Mutating an antibody against a DUF952 protein

The target was a bacterial DUF952 domain-containing protein: MTTFIYHIAQRDVWDAAQESGLYHVESLVSEGFIHGSQYGQILKVANAFYRGQRDLVLLCIDAARIQADVYYEAPAHPDGVASPTDIHDADRFPHIYGALNIDAVVRVVDFPPGDDGTFALPKDIVK

The starting antibody Fv, numbered sequentially along its heavy (H:) and light (L:) chains, was: VH: QVQLQESGPGLVKPSETLSLTCTVSGGSVSSSSWSWIRQPPGKGLEWIGYIFRRGITNYNPSLRSRVTISVDTSKNQFSLKLSSVTAADTAVYYCARLASSYYNGESGLDIWGQGTMVTVSS VL: DIQMTQSPSSLSASVGDRVTITCQASQDIVKFLNWYQQKPGKAPKLLIYDASKLQTGVPSRFSGSGSGTDFTFTISSLQPEDIATYYCQQMLELPLTFGLGTKVDIK

A model of the two together, with the target as the first chain:
């Protein structure tokens, strides 16, 4: 069974990774990791943080091919309340602690917003 | 809205440890990455280091052997210790939030404290 | 470490003038470049991130452009309140590094 991690990327940042073979994104510097999503988390993330943004692609990443360490972690709570340790695994987000080797990416699909700025899943997404 | 305030002694003797605290209000110290930056009088900005999720720190290699950054969640504060100071460590010290572009419209060192002058003198 | 070279080190211009500041990175940083304004006696303030994106609340007379190694910061019509030192800063890798600053003054 193949486990996939999904990542919303800016097209120009993804294109730049093709030359070096490594995908770098600002969160590696500011947070120490690349943000990923499980399948069921994609739209929640897109509509919360990417509303109305254009020129995005959705990367489908084979978790077994990722060279960097991956941890599934609870989101930080904005009110400073500590997250409970009993969070269900489906409520955790995959975080990739290092630059992403591009040969772990098995599918790239366009991910434009709809007319109202919200997102729907692309037809060609791998599940 | 998040606000930051530096506190600590303005005068430190050579060879001693500079110790500063940044108090976070309007937000949680646990929810972001936090950085220290310094600026010698009349000069540019130097990044000292930061602390982020899981307590992971990263320090400027030029200072790494002398720097410790830590978090006190009970007081909603983070702190800087710089050991074995000399006159070259005289600067204005700033605490700042290091934001991520993942959080829609946030990036870089987007919220700064007022800064505090630290003079290293005998 | 990535070295950031800013030019010019200082300039004077009249109110209403177009002001341009350049920043060159010692290696390709894609678009991971920020611009900060520091008024005398104050903390720096983030104006522009990702080379060209305007921070919330920043006047539209400020803009940025560029990618790779060469970046430009522009004030389209200089105002008296824009007297400050401006710094570029790269976000591609640690340690975070800044340019040496450009002091902007009014003639």
């Amino acid at each position: 069974m193949t486990t996939f991690i999904y990542h919303i990327a800016q097209r120009d940042v993804w294109d730049a990774a093709q030359e070096s073979g490594l995908y770098h994104v600002e969160s590696l510097v500011s947070e120490g990791f690349i943000h990923g999503s499980q399948y069921g988390q994609i739209l929640k993330v897109a509509n919360a943080f990417y509303r109305g943004q254009r020129d995005l692609v959705l990367l489908c990443i084979d978790a077994a091919r990722i060279q960097a360490d991956v941890y599934y972690e609870a989101p930080a709570h904005p009110d400073g309340v500590a997250s409970p340790t009993d969070i269900h695994d489906a409520d955790r987000f995959p975080h990739i602690y290092g630059a992403l080797n591009i040969d772990a990416v098995v599918r790239v699909v366009d991910f434009p917003p709809g007319d109202d700025g919200t997102f729907a899943l692309p037809k060609d997404i791998v599940k | 809205q998040v606000q930051l305030q530096e506190s600590g002694p303005g005068l430190v003797k050579p060879s001693e440890t500079l110790s500063l605290t940044c108090t976070v209000s309007g937000g949680s110290v646990s929810s972001s990455s936090w950085s220290w930056i310094r600026q010698p009088p009349g000069k540019g900005l130097e990044w000292i280091g930061y602390i982020f999720r899981r307590g992971i720190t990263n320090y400027n290699p030029s200072l790494r052997s002398r720097v410790t950054i830590s978090v006190d969640t009970s007081k909603n504060q983070f702190s800087l210790k710089l050991s074995s100071v000399t006159a070259a460590d005289t600067a204005v010290y700033y605490c700042a939030r290091l934001a991520s572009s993942y959080y829609n419209g946030e990036s870089g060192l987007d919220i700064w404290g007022q800064g505090t002058m630290v003079t290293v003198s005998s | 470490d990535i070295q950031m070279t800013q030019s010019p080190s200082s300039l004077s211009a009249s109110v209403g003038d177009r002001v341009t500041i350049t920043c060159q990175a010692s290696q390709d940083i894609v678009k991971f470049l920020n611009w900060y304004q520091q008024k005398p006696g104050k903390a720096p303030k983030l104006l522009i991130y990702d080379a060209s994106k305007l921070q919330t609340g920043v006047p539209s007379r400020f803009s940025g452009s560029g990618s790779g190694t060469d970046f430009t910061f522009t004030i389209s019509s200089l105002q008296p309140e824009d007297i400050a030192t401006y710094y570029c800063q790269q976000m591609l890798e640690l340690p975070l590094t800044f340019g040496l600053g450009t002091k902007v003054d009014i003639k």

Every structure and effect on binding described here came from computation, not from experiment.

1. The first variant carried L:L96F, and its predicted affinity fell far below that of the reference, meaning the best design so far, here the starting antibody. L:L96, in CDR-L3, had only grazed target V29, and with phenylalanine there the complex could not be modelled reliably. A light contact need not mean spare room, and the larger, stiffer ring may have crowded its neighbours.

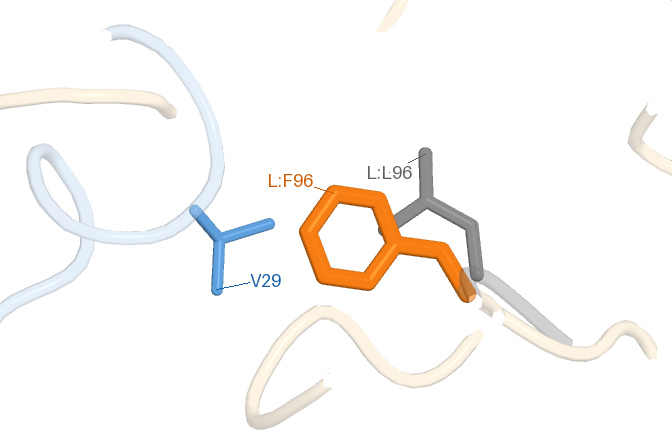
L:L96F overlaid on the reference pose near target V29, with the old side chain in gray, the new one in orange and the target in blue. In every panel, a dashed line is a polar contact in that particular model; the description keeps to bonds found in a majority of the models.

2. For H:S100G, the prediction was that binding went sharply down. This CDR-H3 serine had rested against target E31 and hydrogen-bonded to it, whereas the variant had no dependable docking position. Glycine offers no hydroxyl to a carboxylate and also loosens the backbone, and either change could have mattered.

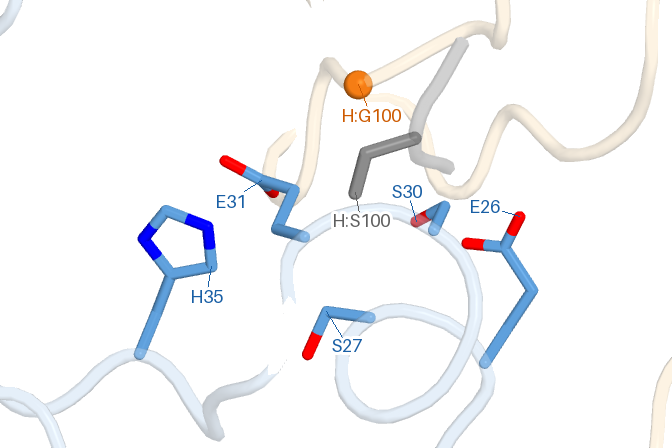
H:S100G overlaid on the reference pose, with target E26, S27, S30, E31 and H35.

3. The sequence containing H:R54K was predicted to bind much more loosely. H:R54, in CDR-H2, had formed a salt bridge with target E73. Lysine kept the positive charge, yet no convincing complex emerged, suggesting that arginine's reach or its broad, hydrogen-bonding guanidinium group mattered too.

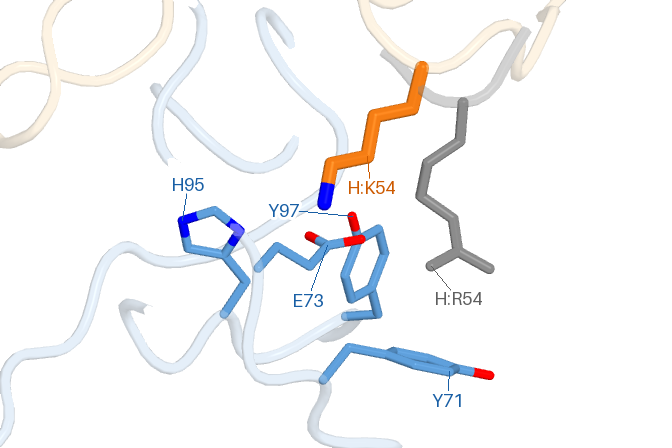
H:R54K overlaid on the reference pose, with target Y71, E73, H95 and Y97.

4. Against the reference, the computed outcome for H:L98R was a large loss. The leucine, at the start of CDR-H3, had sat against target S30, and the variant's placement was uncertain. A long, charged side chain was probably hard to accommodate where a compact, nonpolar one had fitted.

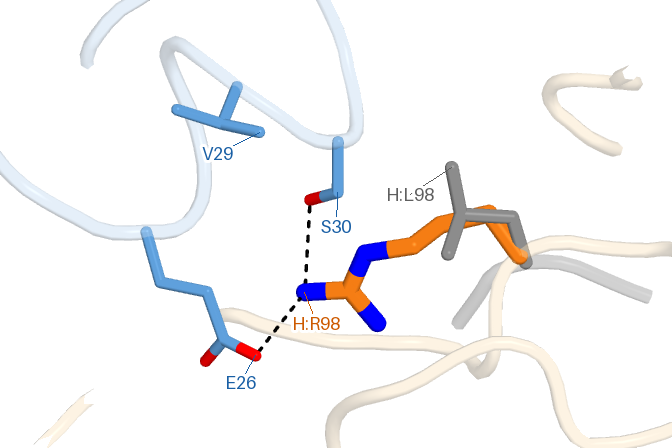
H:L98R with target E26, V29 and S30.

5. The H:S101R variant had predicted binding on par with the reference and was not kept. In CDR-H3, H:S101 had hydrogen-bonded to target E26 through its backbone and side chain, while arginine only brushed that glutamate. Attraction between opposite charges may have offset the lost bonds.

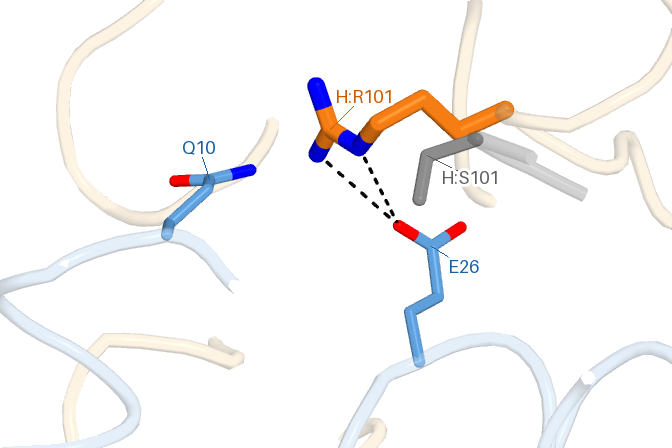
H:S101R with target Q10 and E26.

6. Next came L:F32S, and modelled affinity worsened greatly. The CDR-L1 phenylalanine had lain across target V13, V25 and E26, and without it no reliable binding mode was found. Small, polar serine presumably could not cover the valines as the ring had.

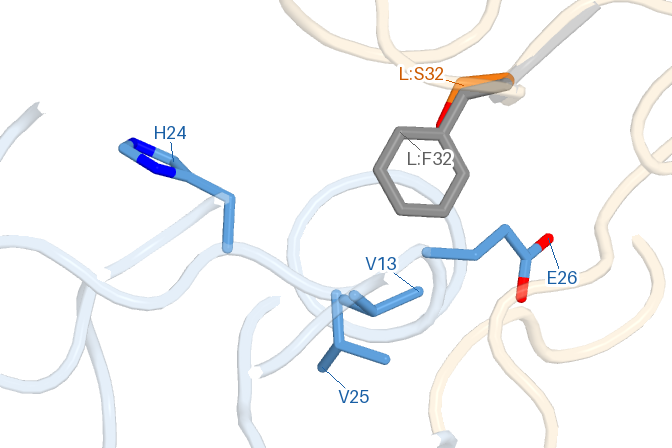
L:F32S overlaid on the reference pose, with target V13, H24, V25 and E26.

7. The computed call for H:N104S was that binding went up, making this variant the new reference. Neither asparagine nor serine at this CDR-H3 position touched the target consistently, so the contacts did not explain the gain. An indirect effect on loop shape was one possibility.

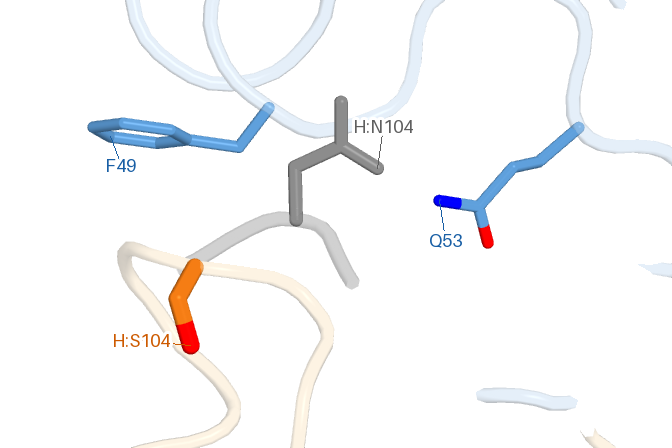
H:N104S with target F49 and Q53.

8. With H:S107N added, the antibody was expected to bind about as tightly as before, and the reference stood. The CDR-H3 serine had hydrogen-bonded to target E26, whereas asparagine leaned against it without that bond. Either the bond contributed little or the new contact made up for it.

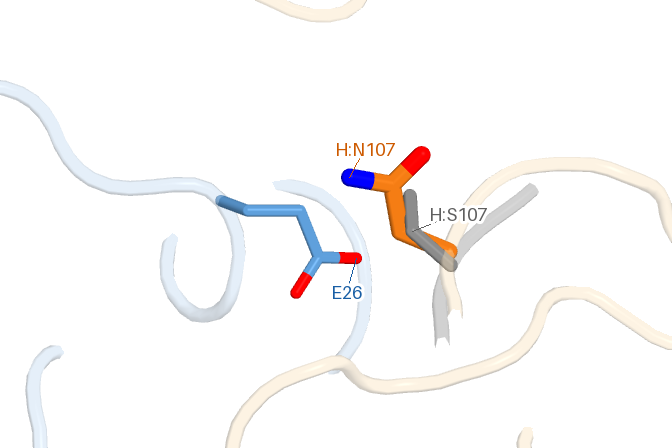
H:S107N beside target E26.

9. The predicted result for H:Y102N was a heavy loss relative to the reference. This CDR-H3 tyrosine had nestled among target H35, V45 and F49, and the variant could not be placed with confidence. Asparagine was probably too short and polar for that largely hydrophobic, aromatic patch.

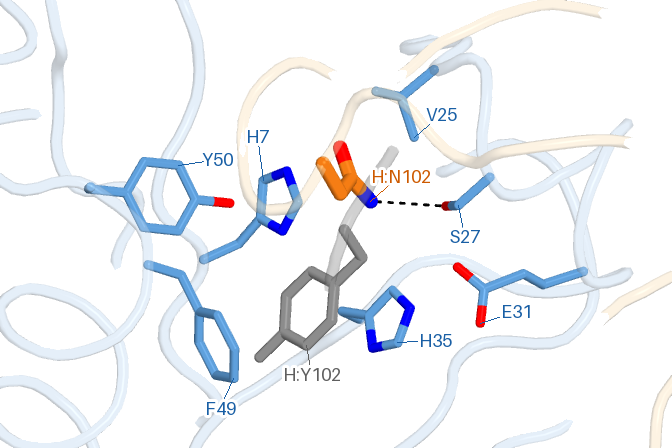
H:Y102N with target residues including E31, H35, F49 and Y50.

10. The L:F32L variant was modelled as a far weaker binder than the reference, in which the ring touched target V13, H24, V25 and E26. Like serine earlier, leucine gave no trustworthy complex. Hydrophobic character alone therefore seemed insufficient, pointing to the size and flat face of phenylalanine.

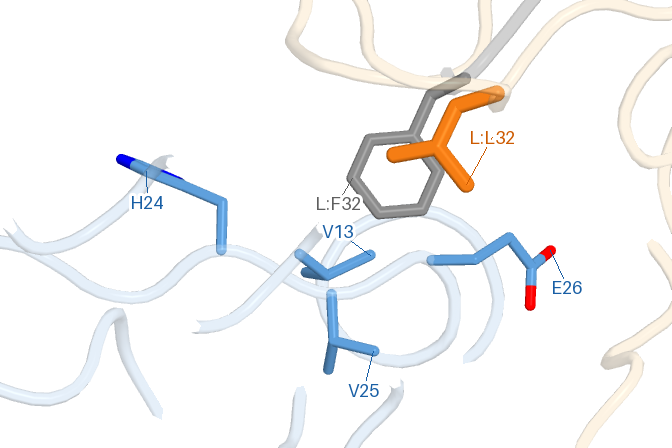
L:F32L with target V13, H24, V25 and E26.

11. L:K31Y was tried, and predicted affinity dropped steeply. The CDR-L1 lysine had hydrogen-bonded to target Q10 and lain alongside target D12, forming a salt bridge with it. Tyrosine left the docking unresolved, plausibly because a bulky, neutral ring could not replace that charge pairing.

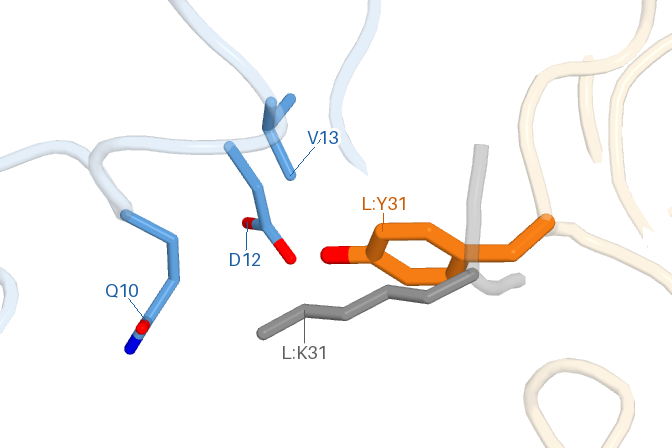
L:K31Y with target Q10, D12 and V13.

12. For L:L92Y, the prediction was that binding rose, and the mutation joined H:N104S in the reference. Both leucine and tyrosine at this CDR-L3 position met target H24, but an aromatic ring may have suited the histidine better. Elsewhere, H:Y50 gained contact with target S30, so a subtle shift of the interface could also have helped.

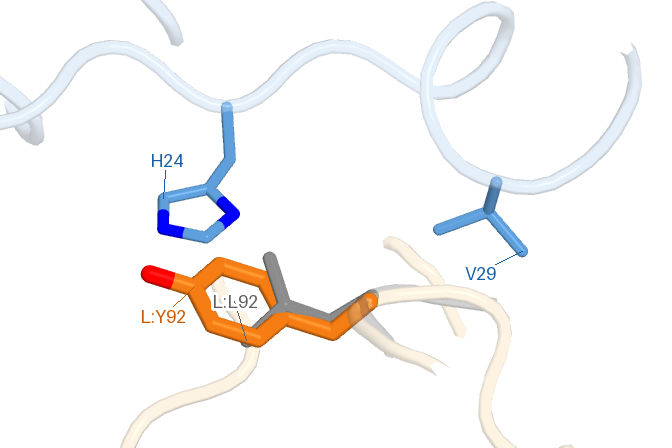
L:L92Y with target H24 and V29.

13. The sequence containing H:F52N was predicted to bind more tightly and became the reference. In CDR-H2, phenylalanine had pressed against target E31 and F33, while asparagine instead hydrogen-bonded to the E31 backbone. Nearby, H:R54 settled against target E73, recovered the salt bridge that had lapsed since the starting design, and bonded to the backbone of target A74. A close approach between negatively charged L:D50 and target E26 also disappeared. The benefit may have come from this wider adjustment as well as the asparagine's own bond.

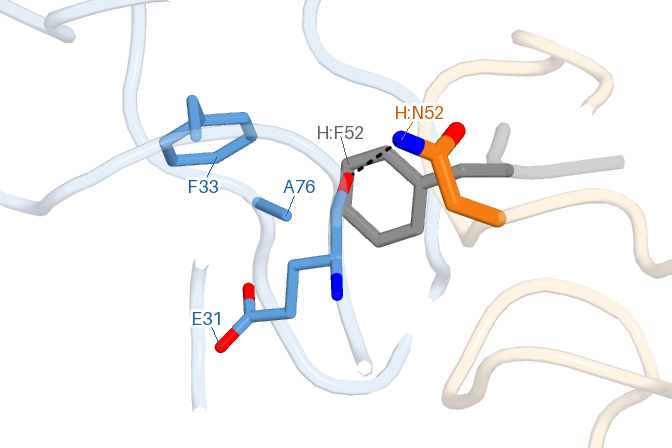
H:F52N with target E31, F33 and A76.

14. Compared with that reference, the computed outcome for H:S107T was a wash, and serine stayed. Threonine retained a hydroxyl, along with the hydrogen bond and close contact to target E26, although H:Y103 lost touch with target E31. Together with the asparagine variant, this suggested a position tolerant of small polar residues.

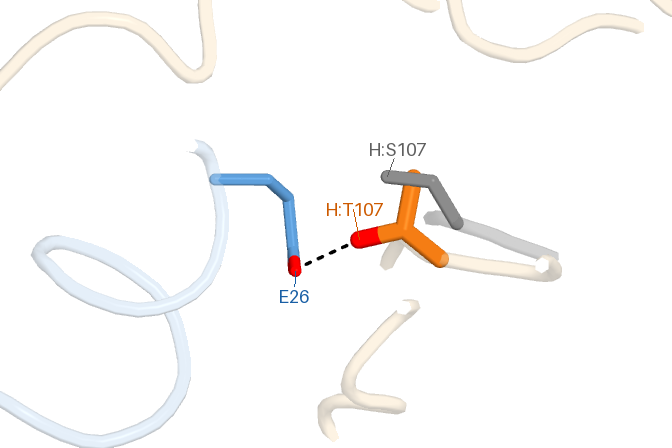
H:S107T beside target E26.

15. The H:S31G variant roughly matched the reference in predicted binding and was not carried forward. The CDR-H1 serine had rested on target P78, while glycine only skimmed P78 and D79. The serine's contact with this target loop apparently added little.

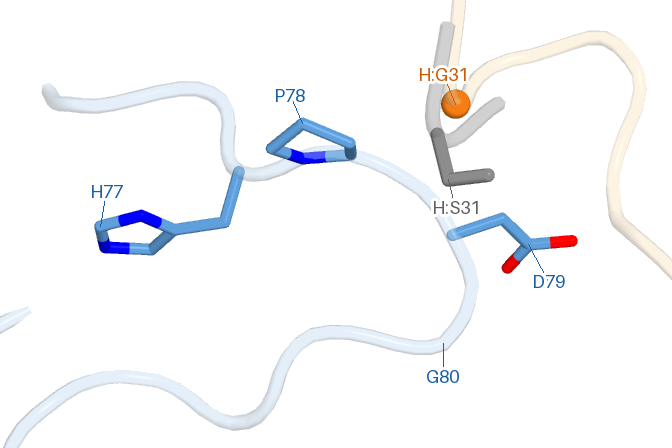
H:S31G with target H77, P78, D79 and G80.

16. With H:Y103K, predicted affinity worsened, and the reference was unchanged. The CDR-H3 tyrosine had spanned target E31, H35 and F49, of which lysine kept only F49. H:S31 lost contact with target P78, and target E26 lost its bond to the H:S101 backbone and its snug fit with H:S107, while again lying near the like charge of L:D50. The ring may have both covered the target surface and steadied the surrounding loop.

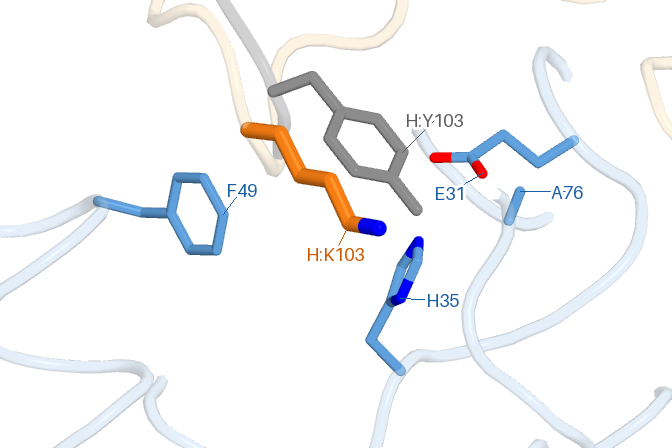
H:Y103K with target E31, H35, F49 and A76.

The best design overall combined H:F52N/H:N104S/L:L92Y. It was predicted to bind far better than the starting antibody, and its interface was modelled with confidence.

Its sequence was: VH: QVQLQESGPGLVKPSETLSLTCTVSGGSVSSSSWSWIRQPPGKGLEWIGYINRRGITNYNPSLRSRVTISVDTSKNQFSLKLSSVTAADTAVYYCARLASSYYSGESGLDIWGQGTMVTVSS VL: DIQMTQSPSSLSASVGDRVTITCQASQDIVKFLNWYQQKPGKAPKLLIYDASKLQTGVPSRFSGSGSGTDFTFTISSLQPEDIATYYCQQMYELPLTFGLGTKVDIK

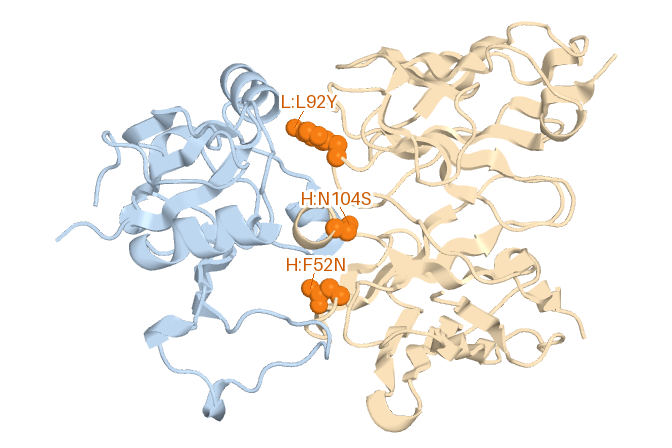
The whole final complex, with the target in pale blue, the antibody in pale orange and the side chains changed by H:F52N/H:N104S/L:L92Y as orange spheres.

For this target, the predictions favored aromatic side chains over its hydrophobic and histidine-bearing patches. H:Y102 covered target H35, V45, F49 and Y50, with H:Y103 beside it, while L:F32 covered target V13 and V25, and L:Y92 met target H24. They also favored specific partners for the acidic residues: arginine at H:54 for target E73, lysine at L:31 for target D12, and a serine hydroxyl at H:100 for target E31.

Smaller polar residues were preferred at H:52, where asparagine reached the target backbone, and at H:104, where serine helped for no clear reason. H:31, H:101 and H:107 tolerated the replacements tried. The predictions argued against trading the rings at H:102, H:103 or L:32 for nonaromatic side chains, enlarging the leucines at H:98 or L:96, or removing the partners of target D12, E31 and E73. Even swaps that looked conservative, such as H:R54K and L:F32L, carried a large predicted cost.